# Substitutions in an antibody Fv against a thiamine-binding protein

The target was a thiamine-binding protein from Micrococcales.

Target sequence: MIVAFSIAPGSPDESGSYAAAVAEAVRIVRSSGLPHETNAMFTNIEGEWDEVFGVLKQCTEAMTAHHPRVSLVVKADIRPGHTGMLTSKVRRIDEVLGEG

Starting Fv, numbered sequentially along each chain: VH: QVQLQQSDAELVKPGASVKISCKASGYSATMSVLHWAKQKPEQGLEWIGYIYASAGEIKYNEKFKGKATLTADKSSSTAYMQLNSLTSEDSAVYFCKRPPFNHWGQGTTLTVSS VL: DIQMTQSPASLSVSVGETVTITCRASENIDGVLAWYQQKQGKSPQLLVYAADILADGVPSRFSGSGSGTQYSLKINSLQSEDFGSYYCQHIDYRSFTFGGGTRLEIK

Backbone model:
């Protein structure tokens, strides 16, 4: 499955920023060893249900350790028997650009 | 729960090949990234490579290209690592590992003895 | 490729002491670093991930820190069960490098 998620604390830090909290979540995703991609709005993760939602739980727990309220938005594309969609999409784009 | 069961210890002669298995229970081994690592006696861990079989993706540490071949079988939910042209330097414990948690196989001891 | 240089290679210490193990990366790894403990004859066990987050069930006497290229694992008030080997690892989807390890022995 591919999951796109966005996680943020309920309040910004003293500078009005969410960057430190978001950076921690990104480090957790990267440290997971799962296929992933982060853009301006969302972090994408690919894996089996327990793998992906285990990582989302780790991100949530890490953030709730320092923040009384956390907002989590999740969109999942669930295709039984299909995987590698993140990897194949990136490889396809590279092939198009590299051939041009 | 999710478990990785590796094949039994192997004793082989130099120049032979060996195929170490890693069977996943609780999920399909072809539907997840699976890493392999080597640990020589009283030495550190070395990454060999990973296989993401259902995505058609395999990557090797350059040191192990030509030495190791990673494959997986969907129907048996088993991943394999074949080691070729064995020498005494290949004597080690080999582990398979599923990311993001503490999911390690128990290790397979390979002894290459002349 | 990224190289991880771990030090010291071994330590001989007593129960109750505080230990610090370090890892240096050949380039910035942005806190994408794990620490493992390995007892003789067993599989490695995750202690710390994302540089400074304790894995579930790991005692609070363990702590990770660092950024950029320099990272540390600290063990406060060392217990008898803490002896064994310790490894840092840079782990990313496509990048996978272990440090050389640190053997922690009882004095």
């Amino acid at each position: 499955m591919i999951v796109a998620f966005s996680i943020a604390p309920g309040s910004p830090d003293e500078s009005g920023s969410y960057a430190a909290a978001v950076a921690e979540a990104v480090r957790i995703v990267r440290s997971s060893g799962l296929p992933h991609e982060t853009n301006a709005m969302f972090t994408n993760i690919e894996g089996e249900w327990d793998e992906v939602f285990g990582v989302l739980k780790q991100c949530t727990e890490a953030m709730t350790a320092h923040h009384p309220r956390v907002s989590l938005v999740v969109k999942a594309d669930i295709r039984p028997g299909h995987t590698g969609m993140l990897t194949s999409k990136v490889r396809r784009i590279d092939e198009v650009l590299g051939e041009g | 729960q999710v478990q990785l069961q590796q094949s039994d210890a192997e004793l082989v002669k130099p120049g032979a090949s060996v195929k170490i298995s890693c069977k996943a229970s609780g999920y399909s081994a072809t539907m997840s990234v699976l890493h392999w690592a080597k640990q020589k006696p009283e030495q550190g861990l070395e990454w060999i490579g990973y296989i993401y079989a259902s995505a058609g993706e395999i990557k090797y540490n350059e040191k192990f290209k030509g030495k190791a071949t990673l494959t997986a079988d969907k129907s048996s939910s088993t991943a394999y690592m074949q080691l070729n042209s064995l020498t005494s330097e290949d004597s080690a414990v080999y582990f398979c590992k599923r990311p993001p948690f503490n999911h390690w196989g128990q290790g397979t001891t390979l002894t290459v003895s002349s | 490729d990224i190289q991880m240089t771990q030090s010291p290679a071994s330590l001989s210490v007593s129960v109750g002491e505080t230990v610090t193990i370090t890892c240096r990366a050949s380039e910035n790894i942005d806190g994408v670093l794990a620490w493992y403990q390995q007892k003789q004859g067993k599989s490695p066990q995750l202690l710390v991930y994302a540089a400074d987050i304790l894995a579930d069930g790991v005692p609070s006497r363990f702590s990770g820190s660092g950024s950029g290229t320099q990272y540390s694992l600290k063990i406060n008030s060392l217990q008898s069960e803490d002896f064994g080997s310790y490894y840092c690892q840079h782990i990313d989807y496509r990048s996978f490098t272990f440090g050389g390890g640190t053997r922690l022995e009882i004095k």

All structures and binding effects were predicted by computation, and none was measured experimentally.

1. The first design carried light A50E, at a CDR-L2 alanine that rested against target Arg27 and Ile28. The modelled interaction became much weaker, and the starting sequence remained the working design. The Fv could no longer be placed reliably on the target. Despite the nearby arginine, this site may have lacked room for a long, charged side chain.

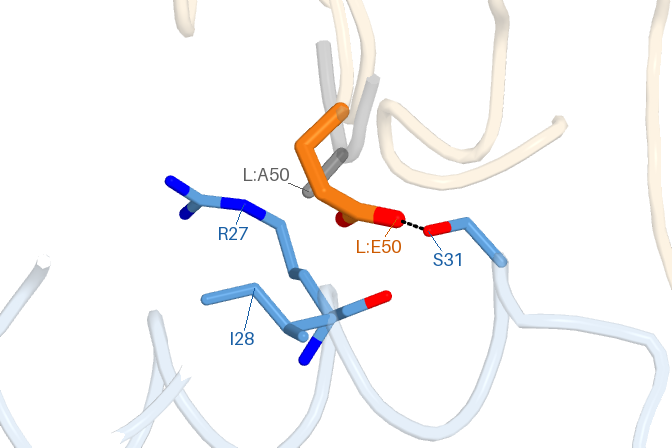
Light A50E near target Arg27, Ile28 and Ser31, with the old side chain in gray, the new one in orange and target residues in blue. The close-ups each come from a single predicted structure, whose polar contacts are dashed; the text goes by what most predictions agree on, which may be fewer bonds.

2. Heavy M31R replaced a CDR-H1 methionine that touched target Glu48, Gly81 and Thr83. The modelled interaction grew stronger, and this became the working design. The arginine still lay against Glu48 and Thr83 and added a salt bridge to Glu48. It probably helped by keeping a long chain for packing while supplying a complementary charge.

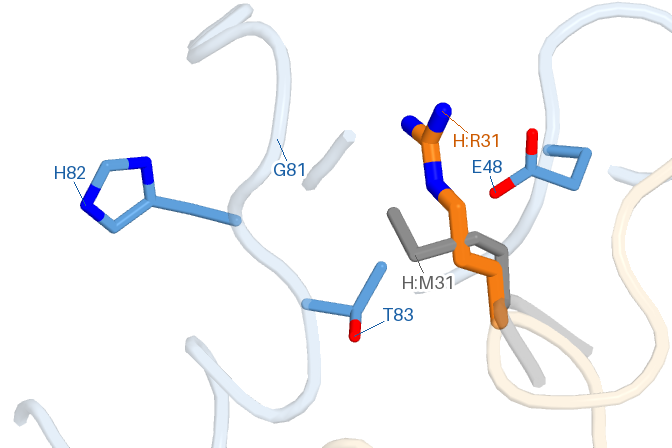
Heavy M31R beside target Glu48, Gly81 and Thr83.

3. Heavy A29V, L34S and P100A were combined. Of the old residues, only Pro100 in CDR-H3 made steady contact, with target Leu34 and Glu51. A weaker modelled interaction resulted, and the design was dropped. Heavy Ala100 formed a backbone-to-backbone hydrogen bond with target Ser32, while the other two positions stayed out of contact. Replacing heavy Leu34 with a small polar residue may have disturbed the support for CDR-H1, but no design isolated that change.

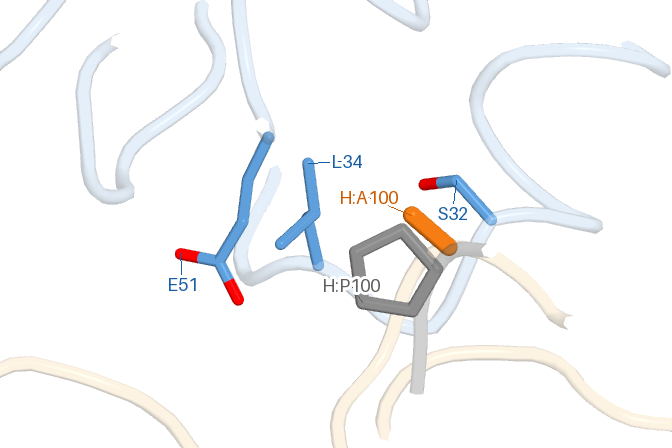
Heavy P100A with target Ser32, Leu34 and Glu51.

4. This design joined heavy R31K and F101W with light L33D and A50I. Heavy Arg31 had paired with target Glu48, and heavy Phe101 had touched Gly54. Light Leu33 had grazed target Ser31, and light Ala50 had contacted Arg27 and Ile28. The modelled interaction weakened, so none was kept. Lys31 lacked the salt bridge and Asp33 made no steady contact, although Trp101 spread across target Ile28, Ser31, Ser32, Val55 and Gln58, and Ile50 reached target Glu24. The broader contact may have been outweighed by placing a charge at light 33, a position that usually faces into the antibody.

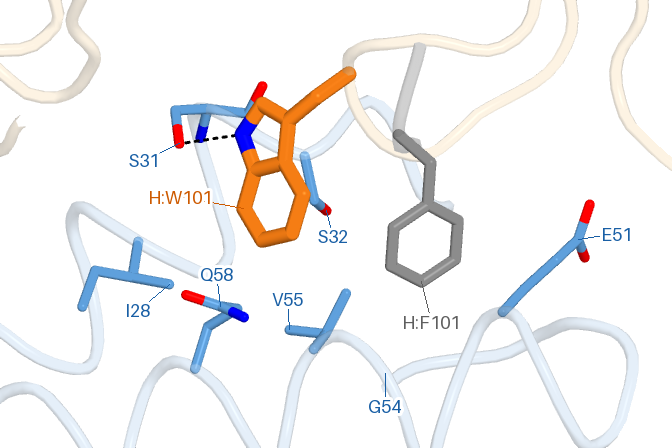
Heavy F101W among target Ile28, Ser31, Ser32, Val55 and Gln58.

5. Heavy A29V and P100A were tried with heavy V33I and light I53L. Heavy Ala29 had no steady contact, Val33 touched target Pro35, and Pro100 touched target Leu34 and Glu51. Light Ile53 met target Ile28. The modelled interaction strengthened, and all four substitutions entered the working design. Light Leu53 spanned target Ile28 and Ala62, and light Asp52 gained a salt bridge to Arg27. Heavy Ile33 stayed on target Pro35, Ala100 only brushed target Ser32, and Val29 remained out of contact. Because A29V and P100A also occurred in the weaker design 3, a better hydrophobic fit at heavy 33 or light 53 was a plausible explanation.

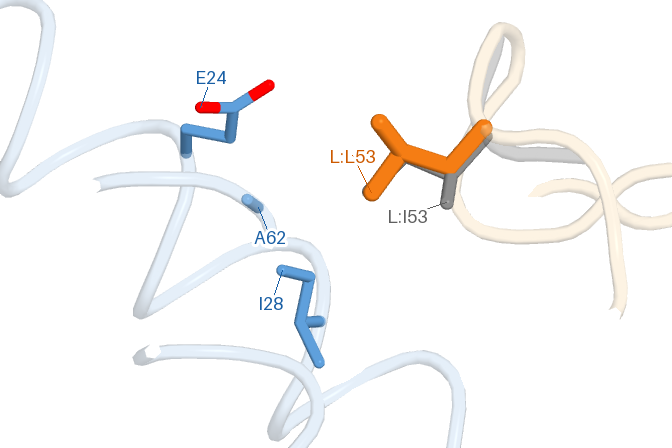
Light I53L near target Glu24, Ile28 and Ala62.

6. Light D92E lengthened a CDR-L3 aspartate that formed a salt bridge with target Arg30 and a hydrogen bond with His36. The modelled interaction was essentially unchanged, and the aspartate was retained. Glu92 made neither bond and only skimmed target Gly33, while light Asp30 gained packing against target Arg30. Either that contact compensated or the lost bonds had contributed little.

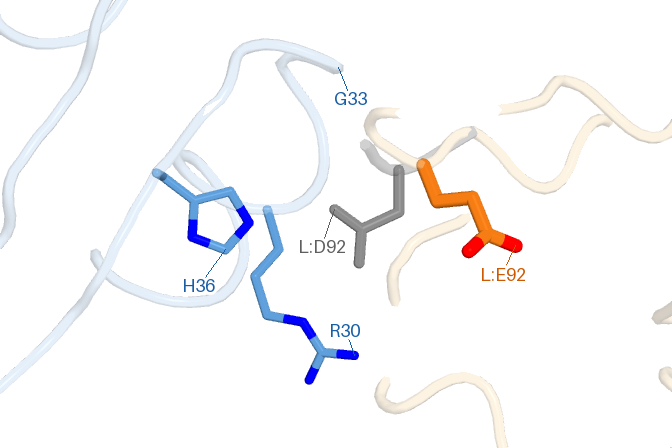
Light D92E with target Arg30, Gly33 and His36.

7. Heavy E57D shortened a CDR-H2 glutamate that had no steady target contact. The modelled interaction held about level, and the working design stood. The aspartate likewise stayed clear of the target, although heavy Ser54 lost its packing against target Thr83. Keeping the same charge outside the contact surface probably changed little that mattered.

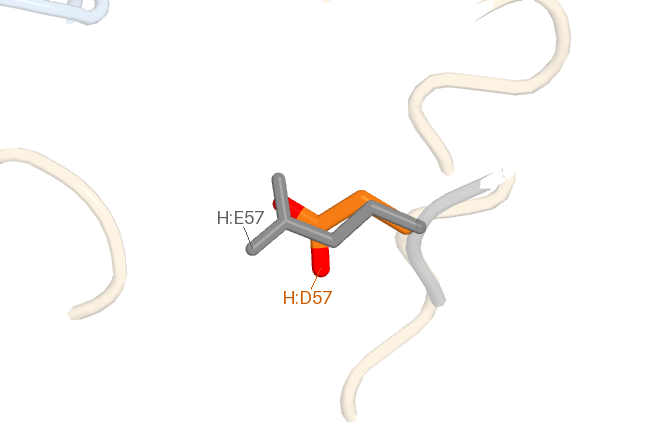
Heavy E57D, with no target residue close enough to be drawn.

8. Heavy P99S was combined with light R94L and F96W. Heavy Pro99 had rested on target Gly33, and neither CDR-L3 residue had made steady contact. Together they gave a stronger modelled interaction and were carried forward. Heavy Ser99 hydrogen-bonded to the Gly33 backbone, light Leu94 covered target Gly33 and Leu34, and light Trp96 remained out of contact. Light Tyr93 gained packing and a backbone hydrogen bond at target His36, while light Asp92 lost its bonds to Arg30 and His36. A better fit around this target loop was the likely reason, though the substitutions could not be credited separately.

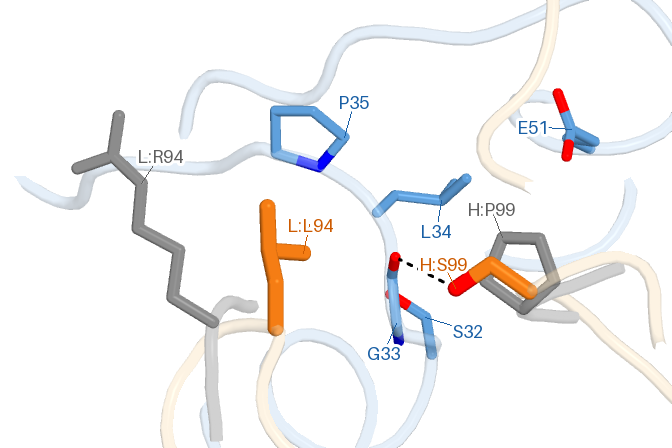
Heavy P99S and light R94L around target Gly33, Leu34 and Pro35.

9. Heavy Y52R and S99T were introduced with light V32S. Heavy Tyr52 had touched target Thr83, heavy Ser99 had bonded to the Gly33 backbone, and light Val32 had lain against Arg30 and Ser31. The modelled interaction weakened sharply, and the design was discarded. The Fv shifted on the target. Heavy Arg52 paired with target Glu48, heavy Thr99 met Glu51, and light Ser32 bonded to the Arg30 backbone. Meanwhile, heavy Arg31 lost its bridge to Glu48 and heavy Ser32 its bond to Glu51. The new arginine may have competed for an already occupied partner.

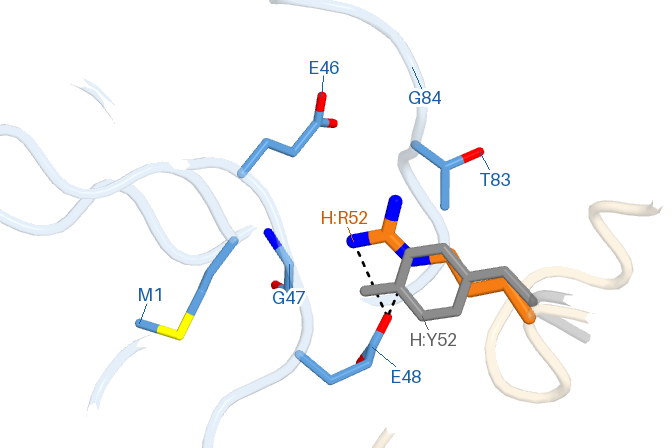
Heavy Y52R near target Glu46, Glu48 and Thr83, with the old binder laid onto the new pose.

10. Heavy R31K and F101L accompanied two reversions, heavy S99P and light L94R. Heavy Arg31 had paired with target Glu48, and heavy Phe101 now spanned Glu51, Gly54, Val55 and Gln58. Heavy Ser99 and light Leu94 had both engaged the target loop at Gly33. The modelled interaction came out weaker, leaving the working design in place. Lys31 formed no salt bridge, Leu101 reached only target Asp50 and Glu51, and Arg94 scarcely met the loop. The hydrogen bonds to the target backbone at Gly33 and His36 disappeared. Undoing the contacts gained in design 8 probably contributed.

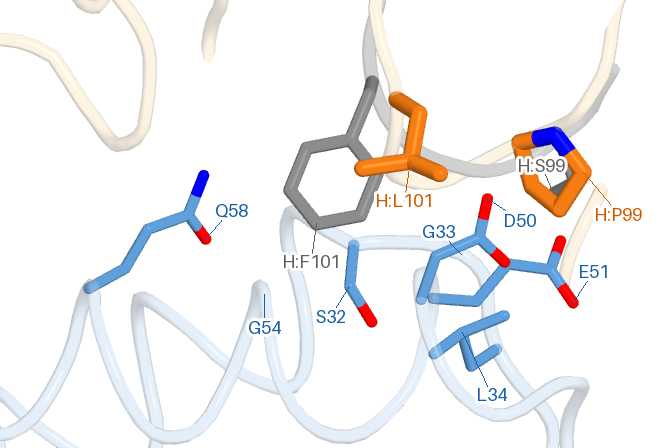
Heavy F101L and S99P with target Gly33, Asp50, Glu51 and Gln58.

11. Heavy S32E, Y52K and F101T were combined with light A50S. Heavy Ser32 had bonded to target Glu51, Tyr52 had touched target Thr83, and Phe101 had lain along the Glu51 helix. Light Ala50 had contacted target Arg27 and Ile28. The set weakened the modelled interaction and was not kept. Lys52 gained a salt bridge to target Glu46 and Ser50 preserved the alanine's contacts, but Thr101 touched only Glu51. Heavy Glu32 sat close to target Glu48 and Glu51, and heavy Arg98 lost its bridge to Glu51. Repulsion at this acidic patch was a likely contributor.

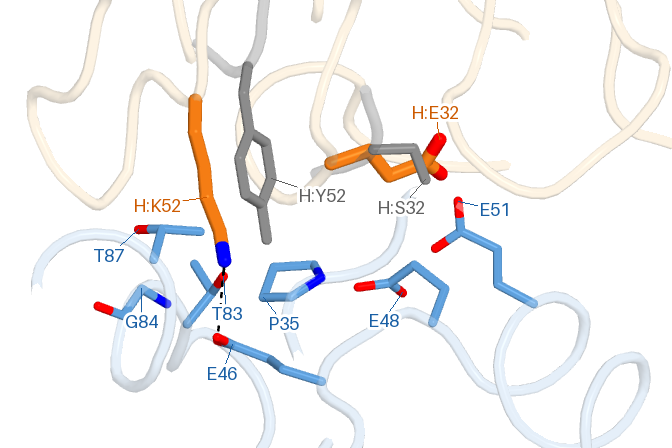
Heavy Y52K and S32E near target Glu46, Glu48, Glu51 and Thr83.

12. This design carried heavy R31K and F101N with light D30S. Heavy Arg31 and light Asp30 had formed salt bridges to target Glu48 and Arg30, respectively, and heavy Phe101 had covered the Glu51 helix. Little changed in the strength of the modelled interaction, and the working design was retained. Both bridges were gone, although Lys31 still touched Glu48. Asn101 and Ser30 made only glancing contact. The contacts did not explain this tolerance, which cautioned against blaming heavy 31 or 101 alone for earlier losses.

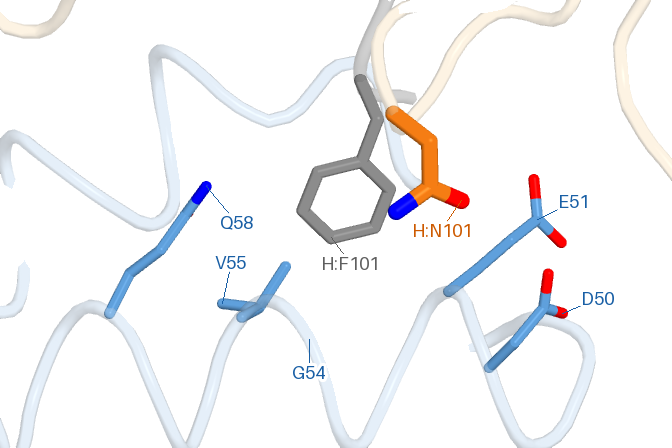
Heavy F101N beside target Asp50, Glu51, Gly54, Val55 and Gln58.

13. Heavy S32R was tried with light G31F and Y93F. Heavy Ser32 had bonded to target Glu51, light Gly31 had grazed Arg27 and Ser31, and light Tyr93 had bonded to the His36 backbone. The modelled interaction was far weaker, and the design was dropped. Heavy Arg32 formed salt bridges to target Glu48 and Glu51, while heavy Arg31 lost its packing against Glu48. Light Phe31 met target Arg27, and light Phe93 touched His36, Thr87 and Lys89 without the hydrogen bond. Crowding at two formerly small residues, or loss of the tyrosine hydroxyl, may have outweighed the added contacts.

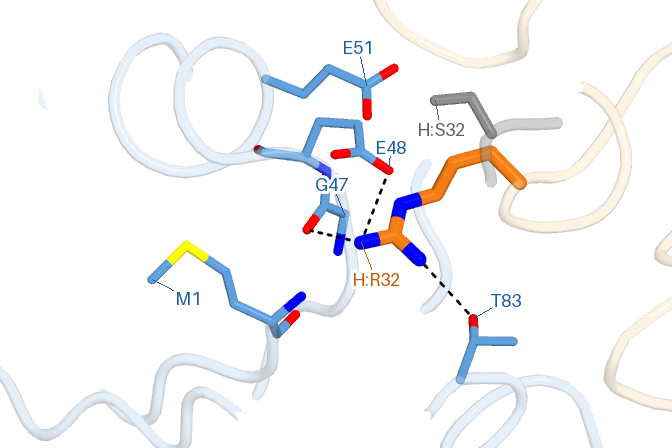
Heavy S32R among target Gly47, Glu48, Glu51 and Thr83.

14. Heavy S99T was combined with light A50D and I91E. Heavy Ser99 had bonded to target Gly33, light Ala50 had rested on Arg27 and Ile28, and light Ile91 had lightly touched Arg30, Ser31 and Gly33. A much weaker modelled interaction followed, and nothing was carried forward. No reliable binding arrangement emerged from which to read contacts. The resemblance to design 1 suggested that light 50 tolerated acids poorly, although the other substitutions may also have contributed.

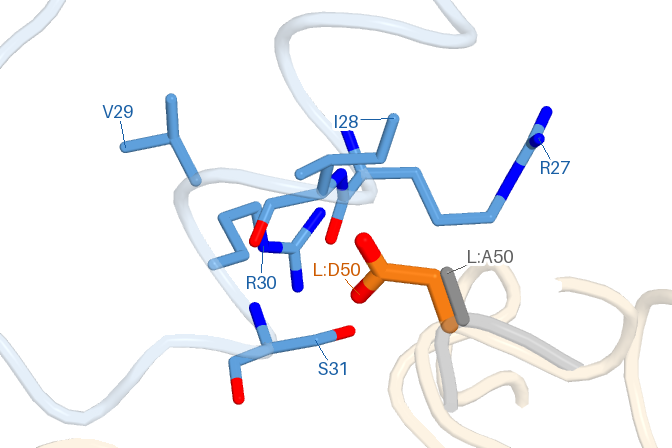
Light A50D near target Arg27, Ile28 and Ser31, with the variant laid onto the earlier design's pose.

15. Heavy R31Y came with light Y49E and Y93W. Heavy Arg31 had paired with target Glu48, light framework residue Tyr49 had covered Ile28 and Gln58, and light Tyr93 had engaged His36. The modelled interaction weakened greatly, and the working design stood. Tyr31 touched target Glu48, Gly81 and Thr83 without a salt bridge. Trp93 met target Pro35, His36 and Val90 without the backbone bond. Glu49 hydrogen-bonded to Gln58 but left Ile28, and heavy Phe101 and light Leu53 also lost contacts. Reduced packing across the target helices was one plausible cause.

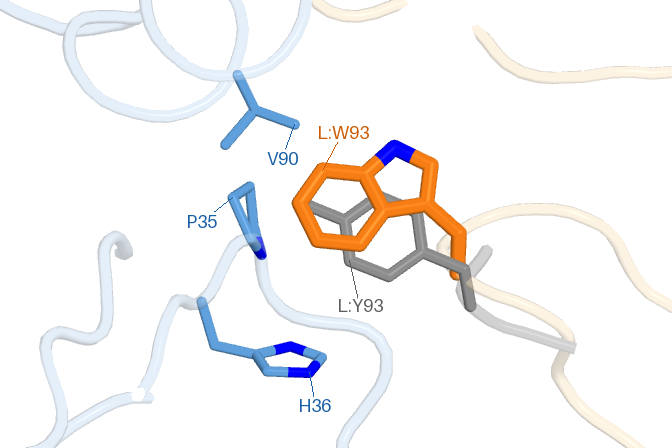
Light Y93W with target Pro35, His36 and Val90.

The best overall was design 8, with a confidently predicted interface and a modelled interaction much stronger than that of the starting Fv. It carried heavy A29V, M31R, V33I, P99S and P100A, together with light I53L, R94L and F96W.

Final sequence: VH: QVQLQQSDAELVKPGASVKISCKASGYSVTRSILHWAKQKPEQGLEWIGYIYASAGEIKYNEKFKGKATLTADKSSSTAYMQLNSLTSEDSAVYFCKRSAFNHWGQGTTLTVSS VL: DIQMTQSPASLSVSVGETVTITCRASENIDGVLAWYQQKQGKSPQLLVYAADLLADGVPSRFSGSGSGTQYSLKINSLQSEDFGSYYCQHIDYLSWTFGGGTRLEIK

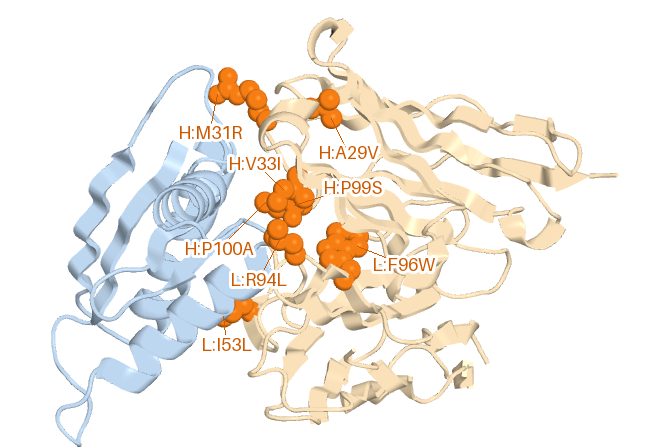
The final complex, with the target in pale blue, the binder in pale orange and the side chains that differ from the start as orange spheres.

At the target's acidic patch of Glu48, Asp50 and Glu51, the predictions favored arginine at heavy 31, the only gain traced to a single substitution, although lysine was tolerated in one combination. Heavy Arg98, which was never varied, and the small, polar heavy Ser32 completed this contact, with heavy Tyr52 and Ser54 on nearby target Thr83. Along target Gly33 to His36, the favored combination paired hydrogen bonds to the backbone, from heavy Ser99 and light Tyr93, with hydrophobic packing from heavy Ile33, heavy Ala100 and light Leu94.

Around target Ile28, the predictions favored uncharged packing: an aromatic ring at light 49, a small alanine at light 50 and a leucine at light 53. Heavy Phe101 and the salt bridges to target Arg30 appeared more replaceable than their contacts implied. The clearest thing to avoid was an acid at light 50. Combined substitutions also argued, less directly, against large charged residues at heavy 32 or 52, threonine at heavy 99, acids at light 33, 49 or 91, and replacing light Tyr93. Additional salt bridges or larger side chains did not reliably make the modelled interaction stronger.